# Binder substitutions against a Borreliaceae PTS IIA component

The target is the diacetylchitobiose-specific IIA component of the PTS system from Borreliaceae.

Target sequence: MNKKKYSIKELIDDISMPVVAYSGEAKSFLQEALEYAKAGNYNKSKEIIEKSKNSIEKAHDAHRRLIQYLTNNPDITTPFILIHAEDHLMSAMSEFNIFEEFISLYKIINEFIKRKKR

Starting minibinder sequence: ITSEELLQKFLDLINSVKSVAQIEDFRRRTKELQELAKNLKQPGDLPVFQEMFPVMFRIANLLIKDHKKEQIMKRAKANFERPPESLFQ

Predicted complex (target, then binder):
Amino acid sequence: MNKKKYSIKELIDDISMPVVAYSGEAKSFLQEALEYAKAGNYNKSKEIIEKSKNSIEKAHDAHRRLIQYLTNNPDITTPFILIHAEDHLMSAMSEFNIFEEFISLYKIINEFIKRKKR
Amino acid sequence: ITSEELLQKFLDLINSVKSVAQIEDFRRRTKELQELAKNLKQPGDLPVFQEMFPVMFRIANLLIKDHKKEQIMKRAKANFERPPESLFQ
Repeated sequence: MNKKKYSIKELIDDISMPVVAYSGEAKSFLQEALEYAKAGNYNKSKEIIEKSKNSIEKAHDAHRRLIQYLTNNPDITTPFILIHAEDHLMSAMSEFNIFEEFISLYKIINEFIKRKKR
Repeated sequence: ITSEELLQKFLDLINSVKSVAQIEDFRRRTKELQELAKNLKQPGDLPVFQEMFPVMFRIANLLIKDHKKEQIMKRAKANFERPPESLFQ
């Protein structure tokens, strides 16, 4: 017999929280990467971008597990949990794409500034 | 316009984007920079600025797409936590 029955609080904390946590981690890496790019350290910026990408992949994996759990437990009506997790994931994915373009701009600008110094 | 002046205007524009609500202004100001570049005093520097314009327009397009998603999510959260105001037409 199944011994794992999730309360609403446990469902939020143990199933949906990894989506939110990894999404937030990804956003933090994006901000860090942008600051390195602004400072002209685009190699470190690229390294941090890869960390952000890995965090998004983990958020995606957690999101799939959330969907599978809700599918296997159809009596649970938790639209708030799904909306909350998807909001964080969608936001992180959008920021990733936008921040990559801004980092590209700072790389072009920094290379131009370097060339003009002499 | 000198290359230094044009670059400063690029930096000002890039750094001025604090919210998604500034997206249409960002696209318009990017087009204004394209017009200024036509009279660049250092024409040998034009290719660098021309490399930046496609990136700027891609950013504008991504910001527009993100703005619509953000507005939808804001309304969804407001309906869950507070009575909604009429935010759609």

All structures and outcomes here are computed rather than measured, so read each binding effect as a prediction.

## The middle of the binder's helix 3

Problem: Hypothetically, would Glu51→Lys make the starting binder, our template, worse at binding the target or better?

Solution: Neither, by prediction. Both side chains rest against target Ile108, which suggests that the sign of the charge matters little here.

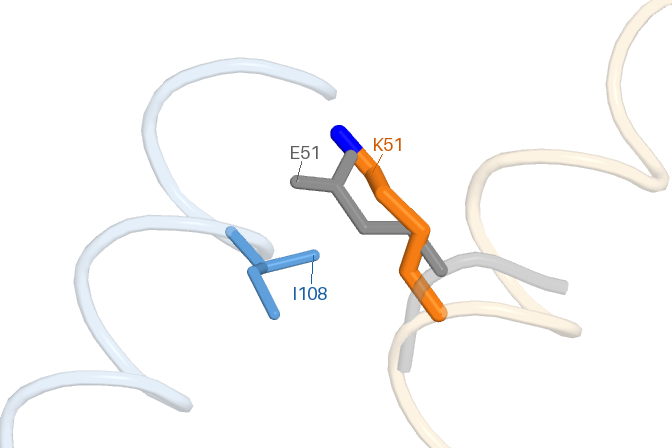
Glu51→Lys beside target Ile108, with the old side chain gray, the new one orange and the target's residues blue. Throughout, dashed lines are the polar contacts of just the one model drawn; the text counts only contacts that most of the models share.

Problem: Does Arg58→Lys make the binder stick better?

Solution: No, predicted binding stays roughly where it was. Lysine preserves arginine's packing and salt bridge with target Glu101. The binder shifts and its Phe80 meets target Ile83, without evident benefit.

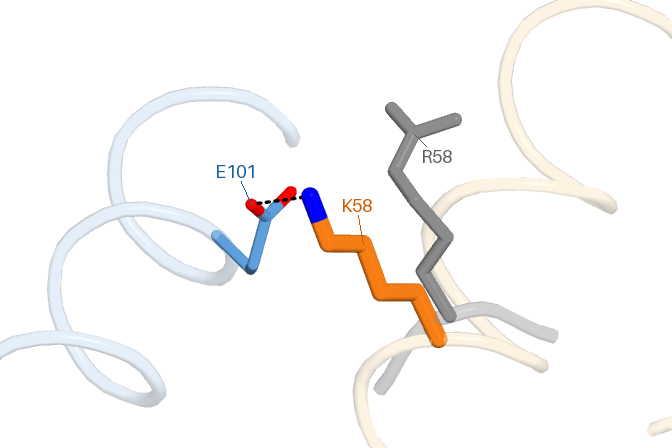
Arg58→Lys beside target Glu101.

Problem: Gain, loss or no change from Ile59→His?

Solution: A large predicted loss. Isoleucine lies against target Glu101, Phe102 and Leu105. Histidine meets target Ile98 and Phe102 in a shifted complex, and binder Leu62 leaves target Asn97. A polar ring probably suits this mostly hydrophobic patch poorly.

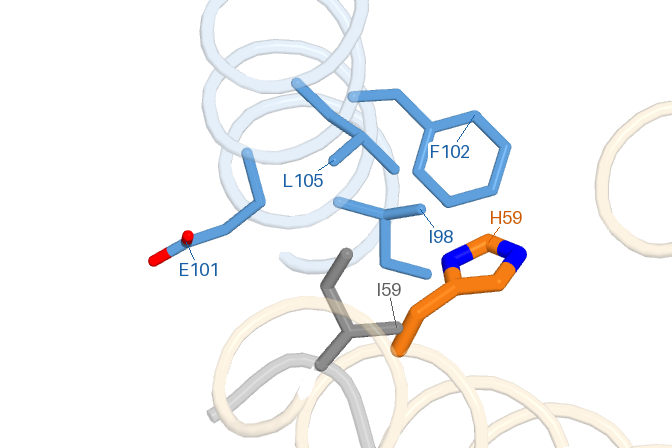
Ile59→His among target Ile98, Glu101, Phe102 and Leu105.

Problem: Would you expect Ile59→Met to destabilise the complex?

Solution: Yes, it is predicted to. Methionine keeps isoleucine's partners, though the binder shifts. Hydrophobicity alone seems insufficient: a flexible chain may fit less snugly than a compact, branched one.

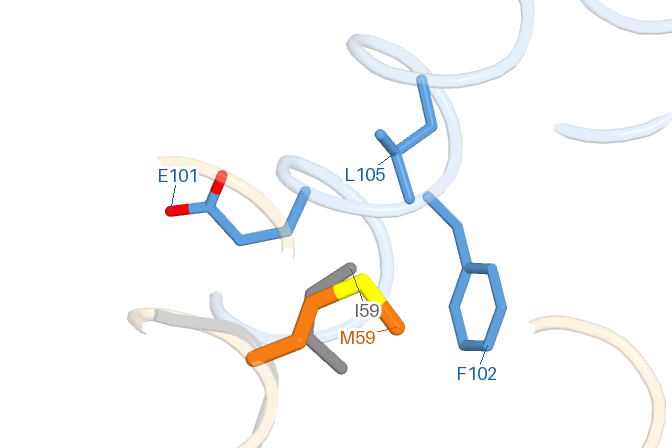
Ile59→Met among target Glu101, Phe102 and Leu105.

Problem: Would Glu51→Val, Val55→Phe and Ile59→Leu together leave this binder worse at holding the target, or better?

Solution: Worse, by prediction. Val51 only grazes target Ile108. Phe55 trades target Glu101 for Ser104 and Ile108 while keeping Leu105, which binder Leu59 no longer reaches. The altered packing may fit less well, but no single substitution can be blamed.

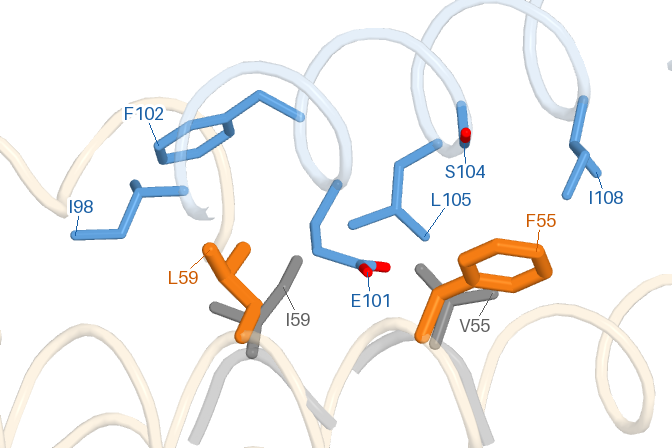
Val55→Phe and Ile59→Leu near target Glu101, Phe102, Ser104, Leu105 and Ile108.

## Along helix 3 to the loop beyond

Problem: Does Asp66→Ala, further along helix 3, make the binder stick better?

Solution: Yes, predicted binding improves, and this variant becomes the template. Aspartate hydrogen-bonds to target Ser94, whereas alanine just brushes Ser94 and Ile98. The binder resettles: its Val17 meets target Phe102, its Phe80 meets target Pro79, and its Lys77 forms a salt bridge with target Asp87. Shielding aspartate's charge from water may cost more than its hydrogen bond repays.

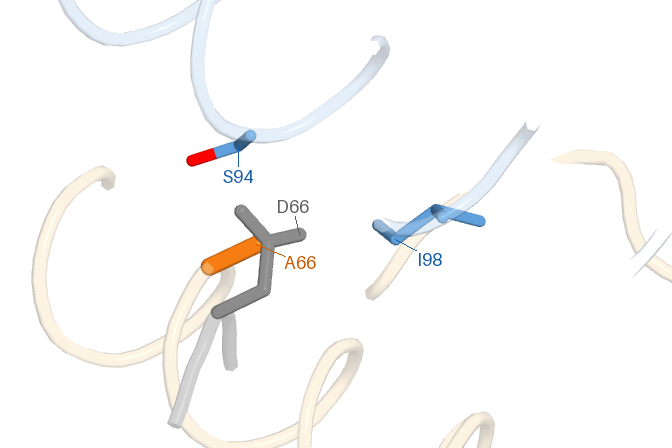
Asp66→Ala beside target Ser94 and Ile98.

Problem: Gain, loss or no change from Phe80→Trp in the binder's loop?

Solution: No predicted change. The larger ring keeps the target's Pro79 and Phe80 but loses its Ile83, which binder Lys77 now touches. Extra aromatic bulk seems to add little.

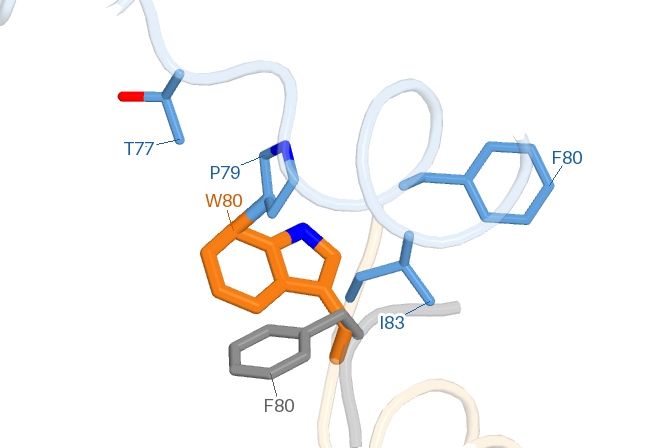
Binder Phe80→Trp near target Thr77, Pro79, Phe80 and Ile83.

Problem: Would you expect Ser3→Arg, Ile59→Gln and Leu87→Gly to destabilise the complex?

Solution: Yes, severe destabilisation is predicted, and the binder cannot be placed reliably. In the template, Ser3 in helix 1 and Leu87 in the loop merely skim target Phe112 and Ile8, respectively. Polar glutamine facing target Phe102 and Leu105 is therefore a plausible cause, though it is not tested alone.

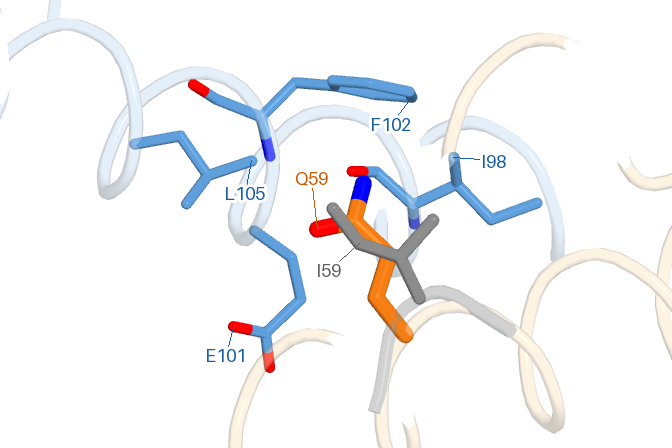
Ile59→Gln, overlaid on the template's pose, near target Ile98, Glu101, Phe102 and Leu105.

Problem: Would Leu62→Asp in helix 3 give a weaker binder or a stronger one?

Solution: A weaker one, in the model. Leucine covers target Asn97 and Ile98, while aspartate retains only Ile98. A short, charged side chain is probably a poor partner for that hydrophobic residue.

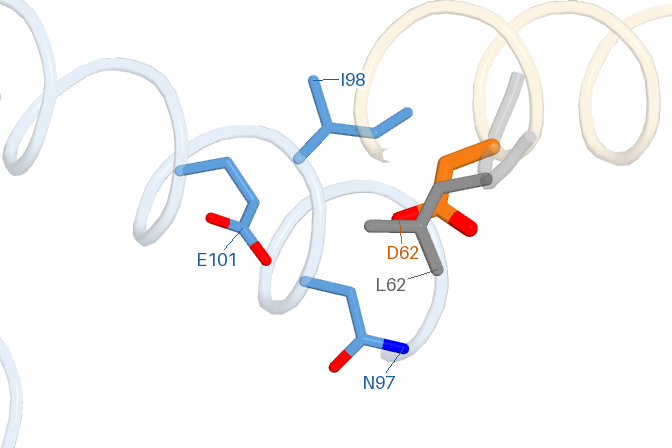
Leu62→Asp near target Asn97, Ile98 and Glu101.

Problem: Does Ile59→Tyr tighten the binder's hold?

Solution: No, predicted binding is far worse. Tyrosine exchanges target Leu105 for Ile98. Binder Leu63 also gains Ile98, but binder Val17 and Met52 lose target Phe102 and Leu105, respectively. The bulky ring appears to disturb its neighbours' packing.

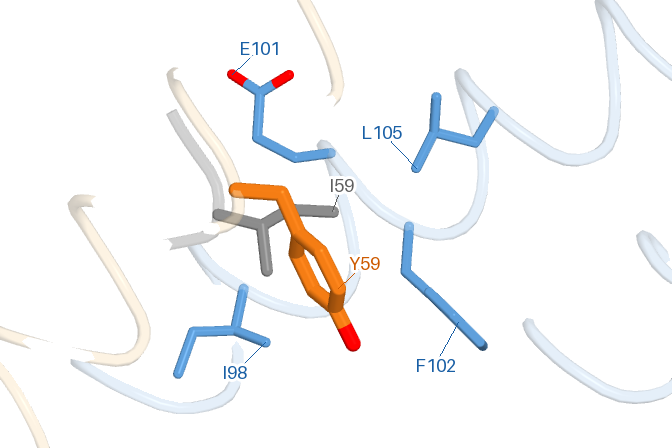
Ile59→Tyr among target Ile98, Glu101, Phe102 and Leu105.

Problem: Gain, loss or no change from Met73→Arg in helix 3?

Solution: No change is predicted. Methionine touches target Ile83 and Asp87; arginine touches Asp87 and Met90, forming a salt bridge with the aspartate. That attraction may only offset the cost of drawing the charges out of water.

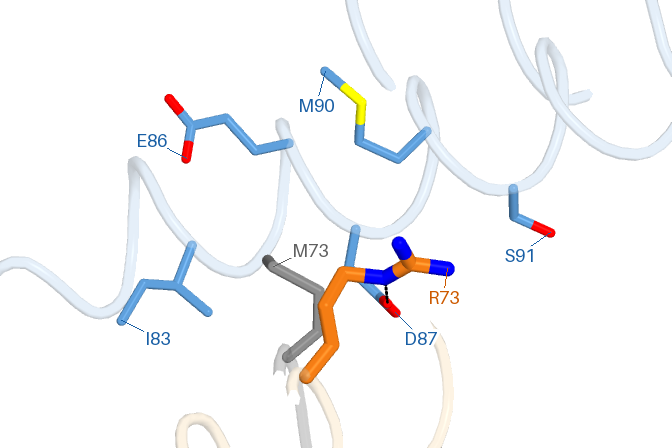
Met73→Arg near target Ile83, Asp87 and Met90.

Problem: Would you expect Arg58→Lys to destabilise the complex now that the template carries Ala66?

Solution: No, computed stability stays about the same. Packing and the salt bridge with target Glu101 again survive, so either positive side chain seems to serve.

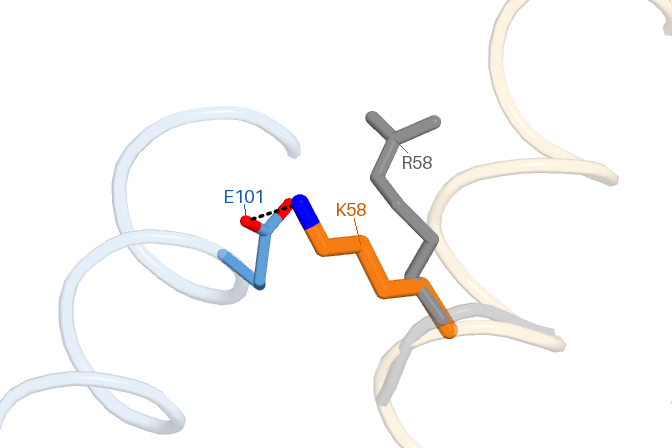
Arg58→Lys next to target Glu101.

## Across the binder's helices and loops

Problem: Hypothetically, would Ile14→Leu, Val55→Glu and Ile59→Met make this binder worse at gripping the target or better?

Solution: Worse, by prediction. Leu14 in helix 1 keeps target Phe102, Leu105 and Tyr106, and Met59 also keeps its partners. Glu55 still touches target Leu105 but brings negative charge close to target Glu101. Repulsion may contribute, although Met59 alone is already unfavourable in the starting design.

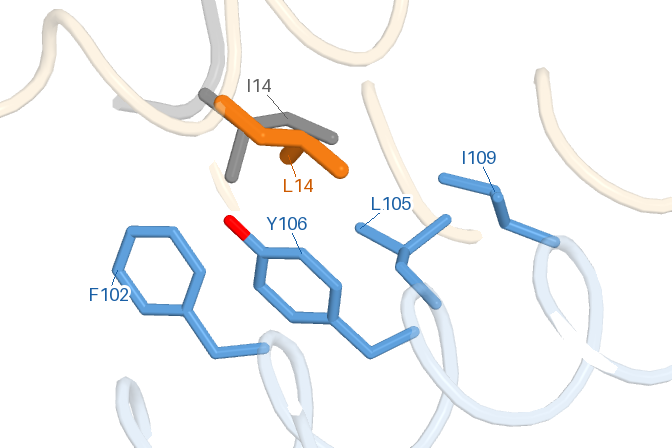
Ile14→Leu among target Phe102, Leu105, Tyr106 and Ile109.

Problem: Does Ile23→Gly in helix 2 make the binder stick better?

Solution: Yes, modelled binding improves, and Gly23 joins Ala66 in the template. Neither isoleucine nor glycine makes lasting contact with the target. Binder Leu63 and Lys69 pick up target Ile98 and Met90, respectively, so the effect may be indirect; the local contacts do not explain it.

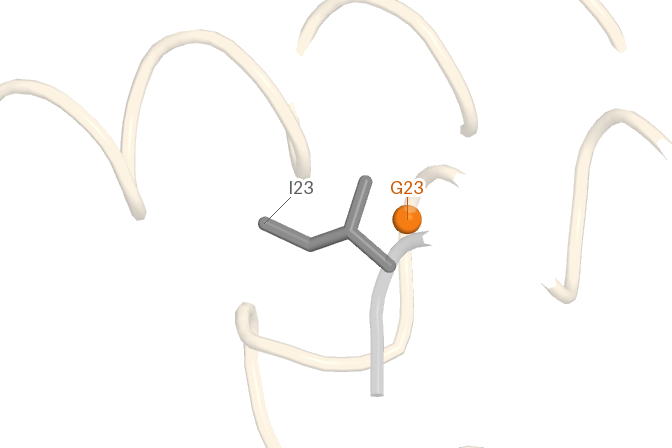
Ile23→Gly, with no target residue near enough to draw.

Problem: Gain, loss or no change from Leu7→Gly, Met56→Gln and Phe80→Tyr in the binder?

Solution: A large predicted loss, with no dependable bound arrangement. In the template, Leu7 in helix 1 nestles against target Ile109, Phe112 and Ile113, Met56 against target Leu105, and Phe80 against target Pro79 and Ile83. Glycine removes a side chain and can loosen a helix, while the other substitutions add polarity. Any of these could contribute.

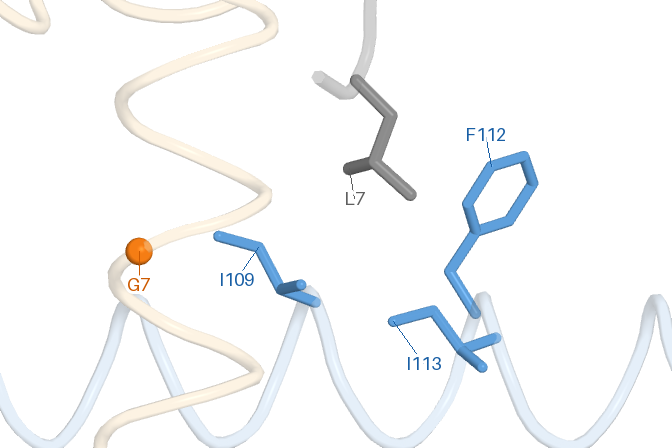
Leu7→Gly, overlaid on the template's pose, near target Ile109, Phe112 and Ile113.

Problem: Would you expect Ser3→Met, Met56→Val and Leu63→Arg to destabilise the complex?

Solution: Yes, the modelled complex is less stable. Met3 engages target Phe112 more fully, Val56 keeps target Leu105, and Arg63 sets a charged side chain against hydrophobic target Ile98. The binder's loop gains target His63 and Glu86, but its Leu11 loses target Ile109, and its Ile14 and Asn15 lose target Tyr106. A looser helix 1 may explain the result, though the substitution responsible is unclear.

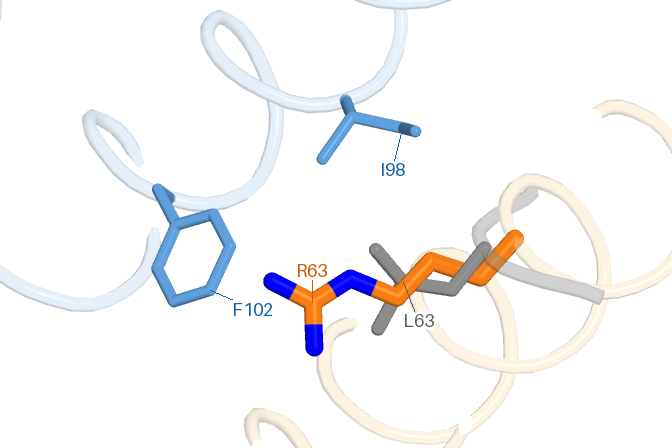
Leu63→Arg beside target Ile98 and Phe102.

Problem: Would Val20→Phe, Asp45→Ile and Glu51→Tyr weaken the binder's hold on the target or strengthen it?

Solution: Neither, by prediction. Loop residue Val20 hardly reaches target Ile98, whereas phenylalanine spreads over Ser94, Glu95 and Ile98. Binder Ile45 keeps target Phe112 but forfeits the salt bridge to target Lys116, and Tyr51 stays on target Ile108. Contacts also rearrange around the loop after helix 3, so gains and losses may cancel.

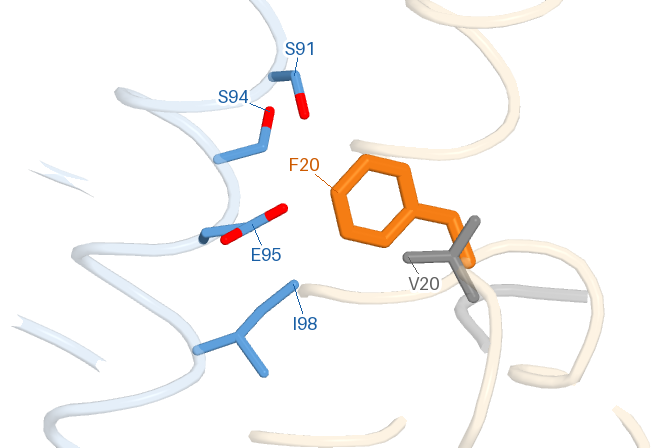
Val20→Phe near target Ser91, Ser94, Glu95 and Ile98.

Problem: Do Val48→Gln, Met52→Phe and Phe80→Gly make the binder stick better?

Solution: Yes, predicted binding improves, and all three are kept. In helix 3, Gln48 retains target Phe112 and adds a hydrogen bond to target Arg115. Phe52 keeps target Ile108 and Ile109 and trades Leu105 for Phe112. Gly80 gives up target Pro79 and scarcely meets Ile83, while binder Ile59 loses target Leu105. The new hydrogen bond and aromatic packing may outweigh such losses, but no substitution is isolated.

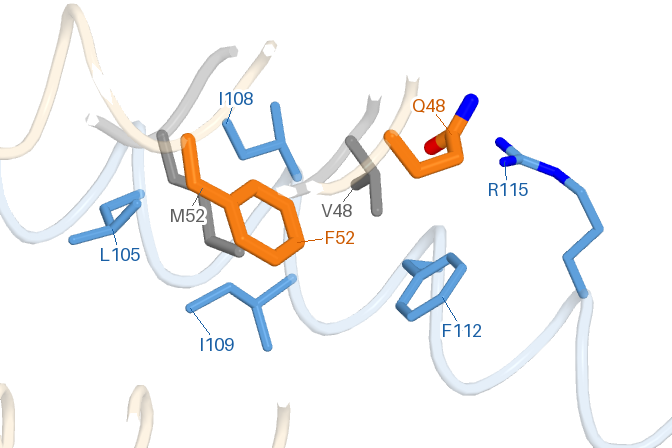
Met52→Phe and Val48→Gln near target Leu105, Ile108, Ile109, Phe112 and Arg115.

## The whole interface

This last variant is the best overall, with far better predicted binding than the start. It carries Ile23→Gly, Val48→Gln, Met52→Phe, Asp66→Ala and Phe80→Gly.

Final sequence: ITSEELLQKFLDLINSVKSVAQGEDFRRRTKELQELAKNLKQPGDLPQFQEFFPVMFRIANLLIKAHKKEQIMKRAKANGERPPESLFQ

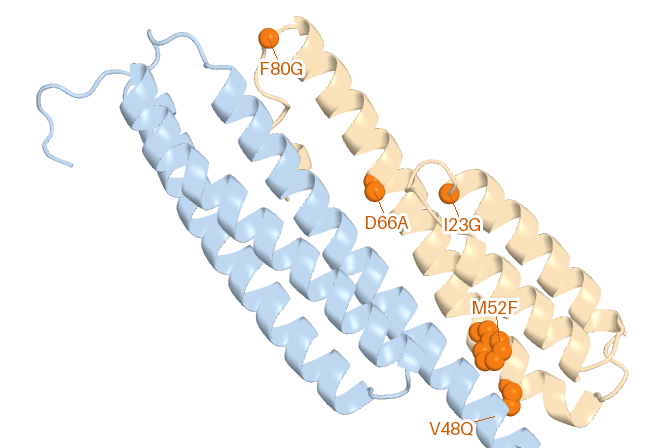
The final complex, with the target pale blue, the binder pale orange and side chains that differ from the start as orange spheres.

The predictions favour hydrophobic cover for the target's helical face from Ile98 to Ile113. The binder supplies it through Leu7, Leu11 and Ile14 in helix 1, and Phe49, Phe52, Val55, Met56, Ile59, Leu62 and Leu63 in helix 3. Single substitutions give the clearest preferences: compact, branched isoleucine at 59, leucine over aspartate at 62, alanine over aspartate at 66 and, away from the interface, glycine over isoleucine at 23.

Around this core, the favoured design pairs binder Asn15 with target Tyr106, Asp45 with target Lys116, Gln48 with target Arg115, Arg58 with target Glu101 and Lys77 with target Asp87. Lysine serves about as well at 58, and binder positions 51, 73 and 80 tolerate some change.

The predictions argue against rings or methionine at 59 and, less certainly, against removing Leu7's side chain or putting polar residues at 55, 56 or 63. They favour preserving the close fit of the hydrophobic core over simply adding bulk or another salt bridge.